# Changing a three-helix minibinder against an acyl-CoA thioesterase

The target is an acyl-CoA thioesterase from Piscirickettsiaceae: MEHHATYQVNMEARDHECDIQGVVNNAHYQHYFEHARHSFLKANGIDFAALAKEGINLMVQKIEIEYFAPIQAHDRFAITVQVEPLSKIRYEFHQEILQASTGKRLSRAKTTVITTDHRYRPIKRTPLSVFSY

The starting binder has 78 residues: HKYIDALKEFVSILERLANDGSVLEQNRNVAKYLTQRIELVLEKLEGKSDEEIDQKARDFVAYMRQMVKDLQAAVANQ

Computed backbone of the complex, before any changes:
């Protein structure tokens, strides 16, 4: 992804996201990555509500998450977003969670997204095509 | 250089927004991202005349015009 534009969202871990040890539960990482992807899509003019009205769904086909260091309660971090077309129907999001103060990589995700109709059948006519230029 | 000049104008606007401390961080991040998108395309279009710019690139210019307009509106509504 060396020559791809990178979007960023800043967040802070909240107490209710953490286990009794004060460490963010791994299940919440998907929420962090999803929030950043949704913020990214909105920044690029992709409105989920409008798409849903038109019967167009953006569906996650696969998520791969790597955990390098824990996120603790009240940690401030950035979530990066880059996107790469894999095919006419599949787009891969590349994301990292970086500690805000140091830039240390805490986590990494690759998420494959496809566009479907209202019956969840893959379609080639996708708002994600704006990322193919 | 209608298309290239438009993209350069968008970069000028976006860079001002990205460096404006009164602009919320979320909108500054959008400005920085859109600048990166445009600069990558400007690199691909280097040296081309307007006649050499294909429909795909023209669509990108129109799309960026709309994104810049939307960002300016979001900043105005802060």
């Amino acid at each position: 992804m060396e020559h791809h534009a990178t979007y960023q969202v800043n967040m802070e871990a909240r107490d209710h996201e953490c286990d009794i040890q004060g460490v963010v539960n791994n299940a919440h990482y998907q929420h962090y990555f999803e929030h950043a992807r949704h913020s990214f899509l909105k920044a690029n003019g992709i409105d989920f509500a409008a798409l849903a009205k038109e019967g167009i769904n953006l569906m996650v086909q696969k998520i791969e998450i790597e955990y390098f260091a824990p996120i603790q309660a009240h940690d401030r971090f950035a979530i990066t977003v880059q996107v790469e077309p894999l095919s006419k129907i599949r787009y891969e999001f590349h994301q990292e969670i970086l500690q805000a103060s140091t830039g240390k990589r805490l986590s990494r995700a690759k998420t494959t997204v496809i566009t479907t109709d209202h019956r969840y059948r893959p379609i080639k006519r996708t708002p994600l095509s704006v990322f193919s230029y | 250089h209608k298309y290239i000049d438009a993209l350069k104008e968008f970069v000028s606007i976006l860079e001002r927004l990205a460096n404006d401390g009164s602009v919320l961080e979320q909108n500054r991040n959008v400005a920085k991202y859109l600048t990166q998108r445009i600069e990558l395309v400007l690199e691909k279009l280097e040296g081309k005349s307007d006649e050499e710019i294909d429909q795909k690139a023209r669509d990108f210019v129109a799309y960026m015009r709309q994104m810049v307009k939307d960002l300016q509106a979001a900043v105005a509504n802060q």

The site on the target combines an N-terminal loop and strand (H3 to Q8, and N10), a helix and the loop after it (S39, F40 and A43 to G45), and the C-terminal end (V130, F131 and Y133). The binder faces it with helices 2 and 3. All structures here are computer models, and all outcomes are predicted from them, not measured.

Each step alters the best design so far and is compared with it. Changes always refer to binder residues.

## Step 1: Y33K/F60M

Y33, in helix 2, lies against target A5, T6, Y7 and F40, while F60, in helix 3, meets target Y133. What happens when they become lysine and methionine?

The modelled interaction gets much weaker, with no reliable placement of the binder, so the starting design stays. Lysine probably covers this largely nonpolar patch poorly, and methionine offers Y133 no ring, but either change could be responsible.

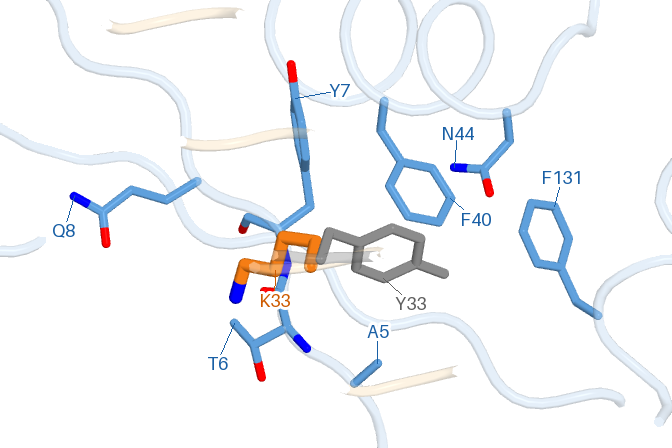
Y33K on the earlier design's pose near target A5, Y7 and F40, with the old side chain gray, the new one orange and target residues blue. Only one of the repeated predictions is pictured each time, with dashes for its possible hydrogen bonds; the discussion ignores those that don't recur across predictions.

## Step 2: K44L

K44, in helix 2, only grazes target Y133. How does leucine fare there?

By the model, this variant is far less likely to bind, and it is dropped. No dependable pose emerges. Leucine cannot offer a charge or hydrogen bond to the end of the target chain, which may matter, though so faint a contact hardly explains the size of the loss.

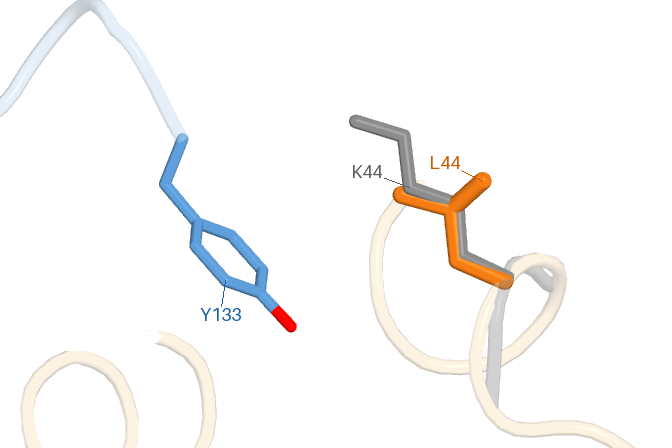
K44L on the earlier design's pose, beside target Y133.

## Step 3: Y3H/M67R

Y3, in helix 1, has no lasting contact with the target, and M67, in helix 3, rests against target N44 and G45. What do histidine and arginine do in their places?

The modelled interaction gets stronger, and both changes are carried forward. Binder H3 stays clear of the target, R67 keeps methionine's contacts, and binder Y63 gains a hydrogen bond to target N44. Arginine's long stem and polar tip plausibly suit this polar spot, although the credit cannot be divided between the changes.

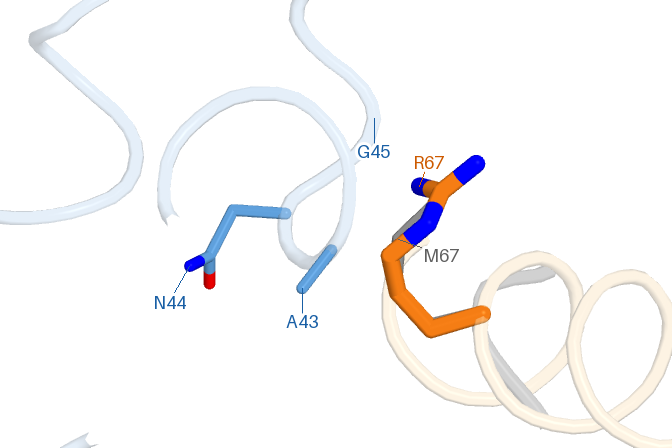
M67R with target A43, N44 and G45.

## Step 4: L34K/F60T

L34, in helix 2, brushes target A43, and F60 leans on target Y133. Where does a switch to lysine and threonine lead?

It leads to a much weaker modelled interaction and no trustworthy pose, so neither change is kept. Lysine may bring charge into a sheltered spot, and threonine may be too small to reach Y133. Their separate effects are unknown.

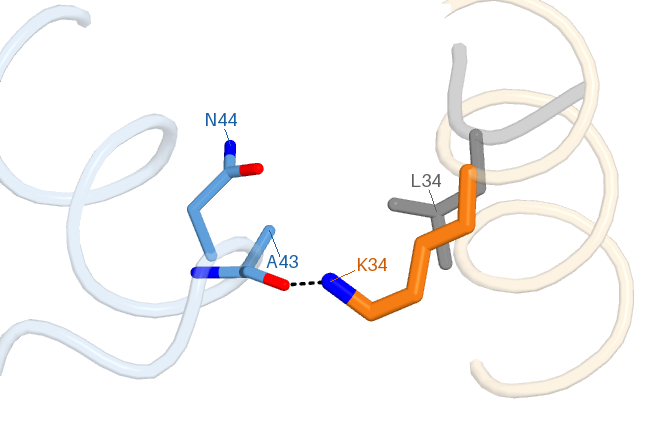
L34K with target A43 and N44.

## Step 5: Q55A

Q55 sits in helix 3 and makes no regular contact with the target. What follows from shortening it to alanine?

Binding becomes far less likely in the model, and Q55 stays. The variant takes up a different pose, with A55 also out of contact. The contacts at this position do not explain the result.

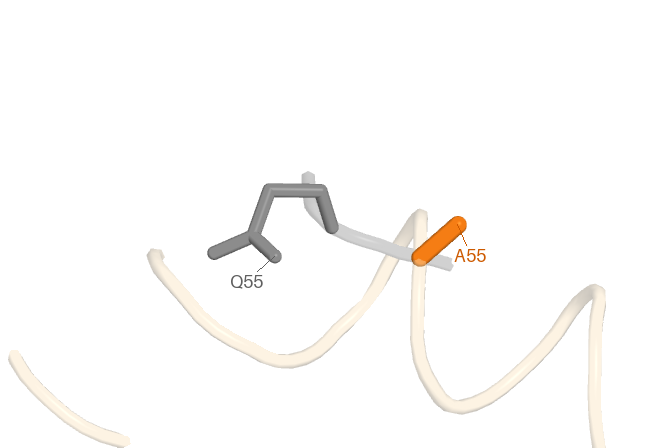
Q55A with the old binder laid over the new pose and no target residue close enough to draw.

## Step 6: V30A/Q36L

In helix 2, V30 nestles against target Y7 and A43, while Q36 touches target A5 and hydrogen-bonds to the backbone of target T6. How does the model respond to alanine and leucine here?

The modelled interaction weakens sharply, no pose is convincing, and the pair is discarded. Alanine fills less space than valine, and leucine's side chain cannot form a hydrogen bond. Either loss, or both, could account for this.

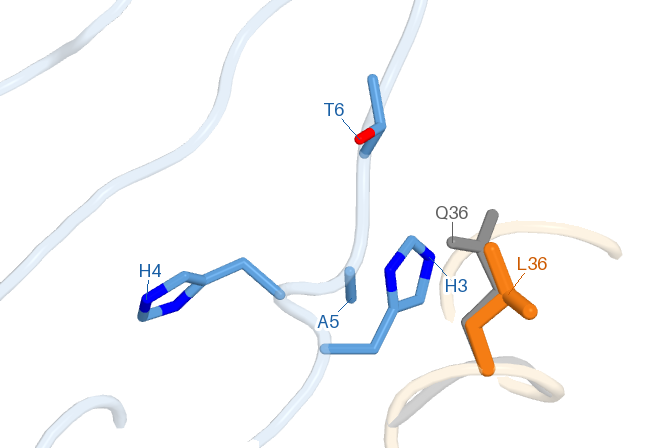
Q36L on the earlier design's pose, with target H3, H4, A5 and T6.

## Step 7: K56E

K56, in helix 3, lies alongside target Y133. What is the effect of reversing its charge?

The model finds the variant far less likely to bind and cannot place it with assurance, so lysine is retained. Y133 ends the modelled target chain, and its terminal carboxylate may repel glutamate. The shorter side chain may also cover the ring less well.

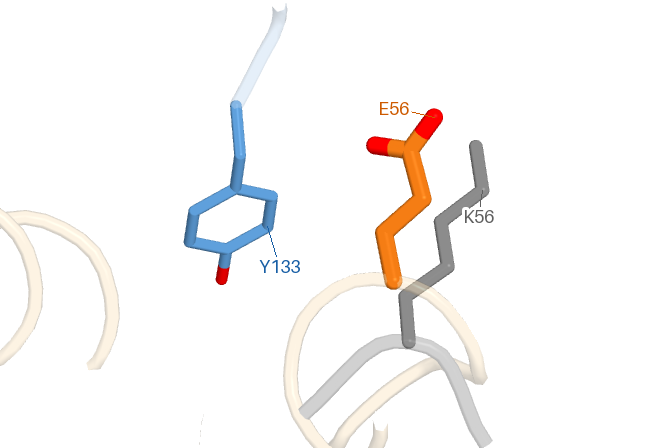
K56E beside target Y133.

## Step 8: K69A

K69 sits in helix 3 and makes no regular contact with the target. What follows from shortening it to alanine?

The modelled interaction strengthens, and K69A joins Y3H/M67R in the best design so far. A69 does not engage the target either, so contacts give no explanation. Alanine favors helices and might steady helix 3, though a similar change at position 55 has the opposite outcome.

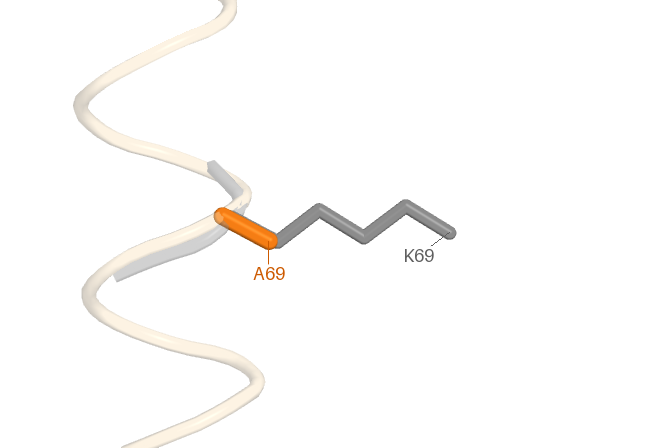
K69A, with no target residue close enough to draw.

## Step 9: E25I/Y33E

E25, in helix 2, touches target N10 and hydrogen-bonds to it. Y33 now spans target A5, T6, Y7, F40 and N44. How do isoleucine and glutamate compare?

They make binding much less likely by the model, which settles on no clear pose, and both are rejected. Isoleucine cannot keep the hydrogen bond, and glutamate puts a charge where a broad ring lay. As with Y33K, the accompanying change leaves the role of position 33 uncertain.

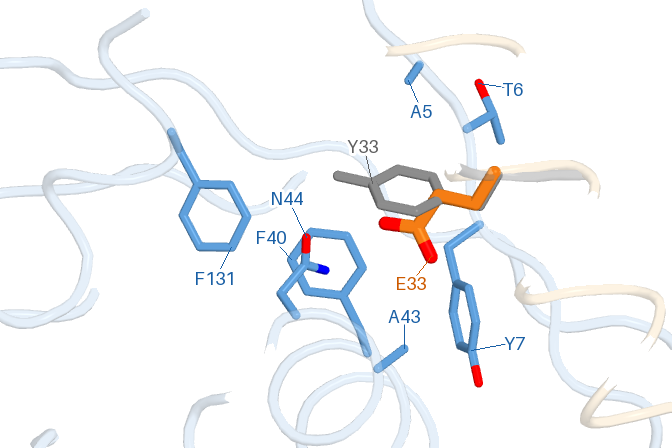
Y33E on the earlier design's pose, near target A5, T6, Y7, F40 and N44.

## Step 10: N29H/F60Y

N29, in helix 2, hydrogen-bonds to the backbone of target Q8, and F60 sits against target Y133. What comes of histidine and tyrosine at these positions?

The result is a far weaker modelled interaction without a credible pose, and the changes are left behind. Histidine may not reproduce asparagine's bonding geometry, or tyrosine's added hydroxyl may fit poorly. This step cannot tell those possibilities apart.

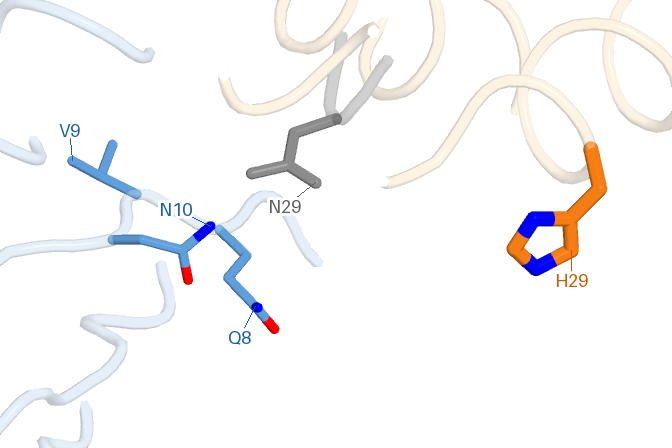
N29H on the earlier design's pose, with target Q8, V9 and N10.

## Step 11: E25L

E25 makes its hydrogen bond with target N10, on the strand. What happens with leucine as the only change?

The variant is much less likely to bind, according to the model, so glutamate remains. The binder adopts another pose, in which L25 merely skims target E2 and H4. The bond to N10 probably helps hold the binder in register, which would also fit the outcome of E25I/Y33E.

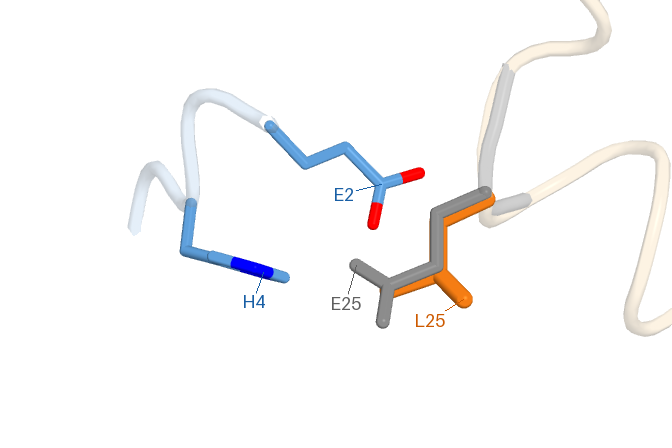
E25L with the old binder laid over the new pose, near target E2 and H4.

## Step 12: A57S

A57, in helix 3, makes only glancing contact with target Y133. How does adding a hydroxyl play out?

Serine greatly weakens the modelled interaction and leaves the pose unresolved, so it is not adopted. The contact alone is too light to explain this. Serine is more polar and less favorable in helices, and it might disturb the stretch that presents K56 and F60.

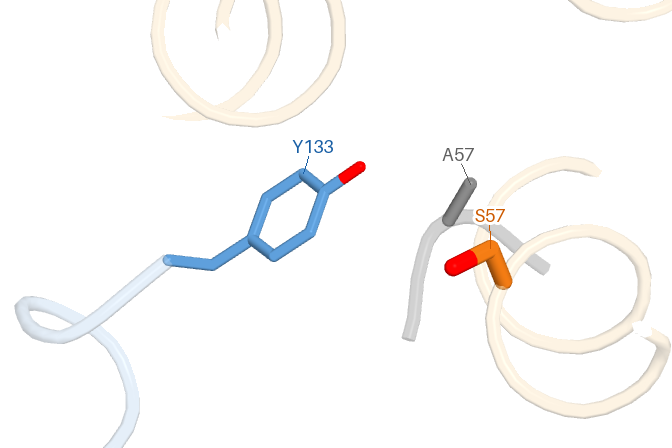
A57S on the earlier design's pose, beside target Y133.

## Step 13: Q26G/L40V

In helix 2, Q26 lightly touches target Y7, and L40 lies across target H3, H4 and A5. What do the smaller glycine and valine bring?

The modelled interaction gets weaker, though less drastically than in step 12, and the pair is set aside. G26 has no persistent target contact, and V40 reaches only target H3. Reduced coverage of the loop is a likely contributor, but glycine may also loosen the helix.

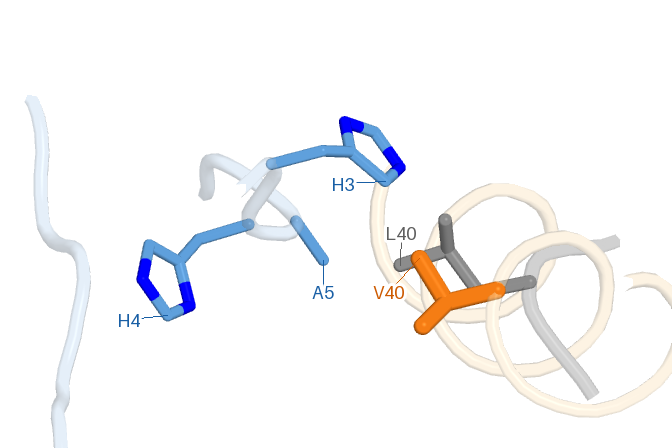
L40V with target H3, H4 and A5.

## Step 14: R67N

R67 rests against target N44 and G45. How does asparagine do in its place?

By the model, binding is far less likely, with no well-defined pose, and arginine stays. Methionine and arginine both make these contacts despite their different charges, so the position probably needs a long side chain. Asparagine is polar but short.

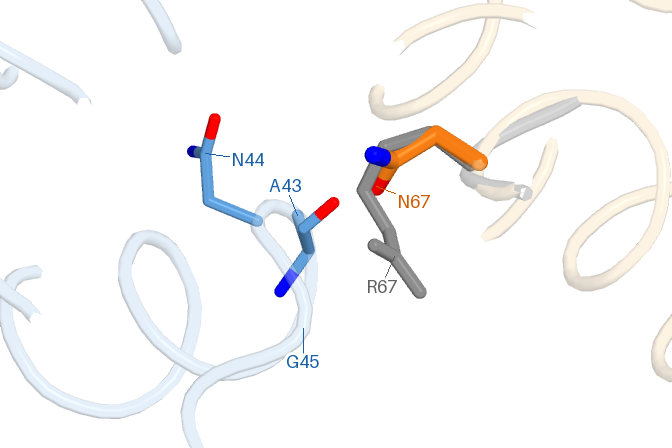
R67N with target A43, N44 and G45.

## Step 15: N29V

N29 forms its hydrogen bond with the backbone of target Q8. What does valine, similar in size but nonpolar, do here?

It weakens the modelled interaction and is not kept. V29 leans on target Y7 instead, the backbone bond is gone, and binder E25 loses its close packing with target N10. The new nonpolar contact apparently does not make up for a polar link to the strand.

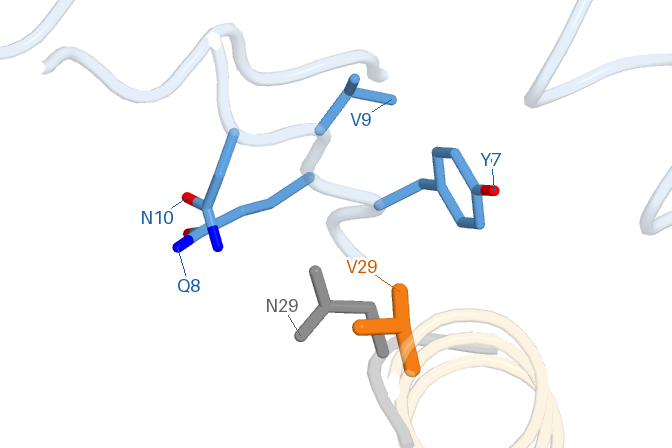
N29V with target Y7, Q8, V9 and N10.

## Step 16: L34F

L34 just reaches target A43. What happens when it becomes the larger, aromatic phenylalanine?

The model rates this variant more likely to bind, and the change is kept. F34 lightly touches both target A43 and N44. The ring may fill space beside the target helix or support the binder's own core, but such slight contacts leave the cause open.

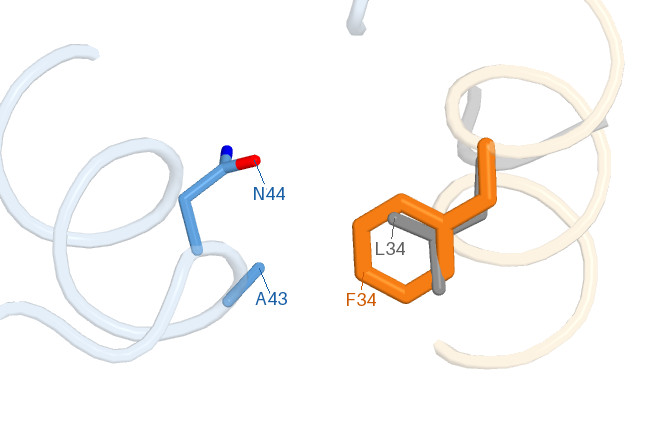
L34F with target A43 and N44.

## The resulting design

The best design overall carries Y3H/L34F/M67R/K69A: HKHIDALKEFVSILERLANDGSVLEQNRNVAKYFTQRIELVLEKLEGKSDEEIDQKARDFVAYMRQRVADLQAAVANQ

By the model, it is far more likely to bind than the starting design, and its interface is predicted with confidence. The original contacts largely persist. Binder K44 now hydrogen-bonds to the backbone of target Y133, while binder R37 no longer shows its hydrogen bond to target N44.

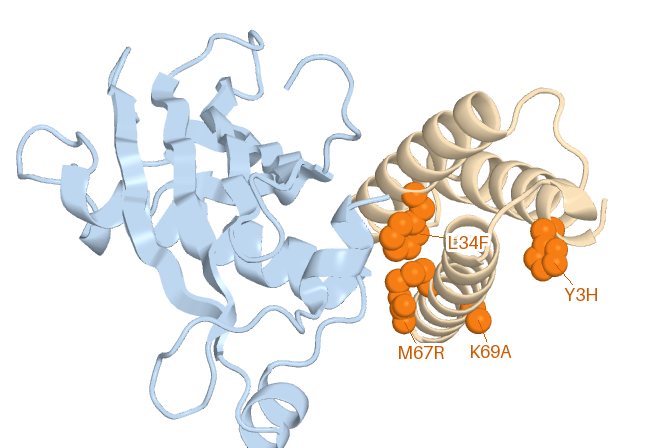
The whole final complex, with the target pale blue, the binder pale orange and side chains that differ from the start as orange spheres.

## What this target wants from a binder

Along the target's N-terminal strand, the predictions favor hydrogen-bonding side chains: binder E25 for target N10, N29 for the backbone of target Q8, and probably Q36 for that of target T6. Beside these, they favor nonpolar coverage, with binder Y33 across target A5 to Y7 and F40, V30 against target Y7 and A43, and L40 on the target's N-terminal loop. Positions 30, 33, 36 and 40 are tested only in paired changes, so their individual importance is less certain.

Near target A43 to G45, the model prefers phenylalanine to leucine at binder position 34 and a long side chain such as arginine at 67. Around target Y133, it favors lysines at binder positions 44 and 56 and alanine at 57. F60 is worth keeping too, though it is never changed alone. Binder R37, V41 and Y63 also contact the target's C-terminal end, but no alternatives are tried.

The predictions argue against nonpolar replacements for the strand's hydrogen-bond partners, an acidic residue at 56, and shorter side chains at contact positions. Positions away from the target need individual checks, since alanine strengthens the modelled interaction at 69 and greatly weakens it at 55.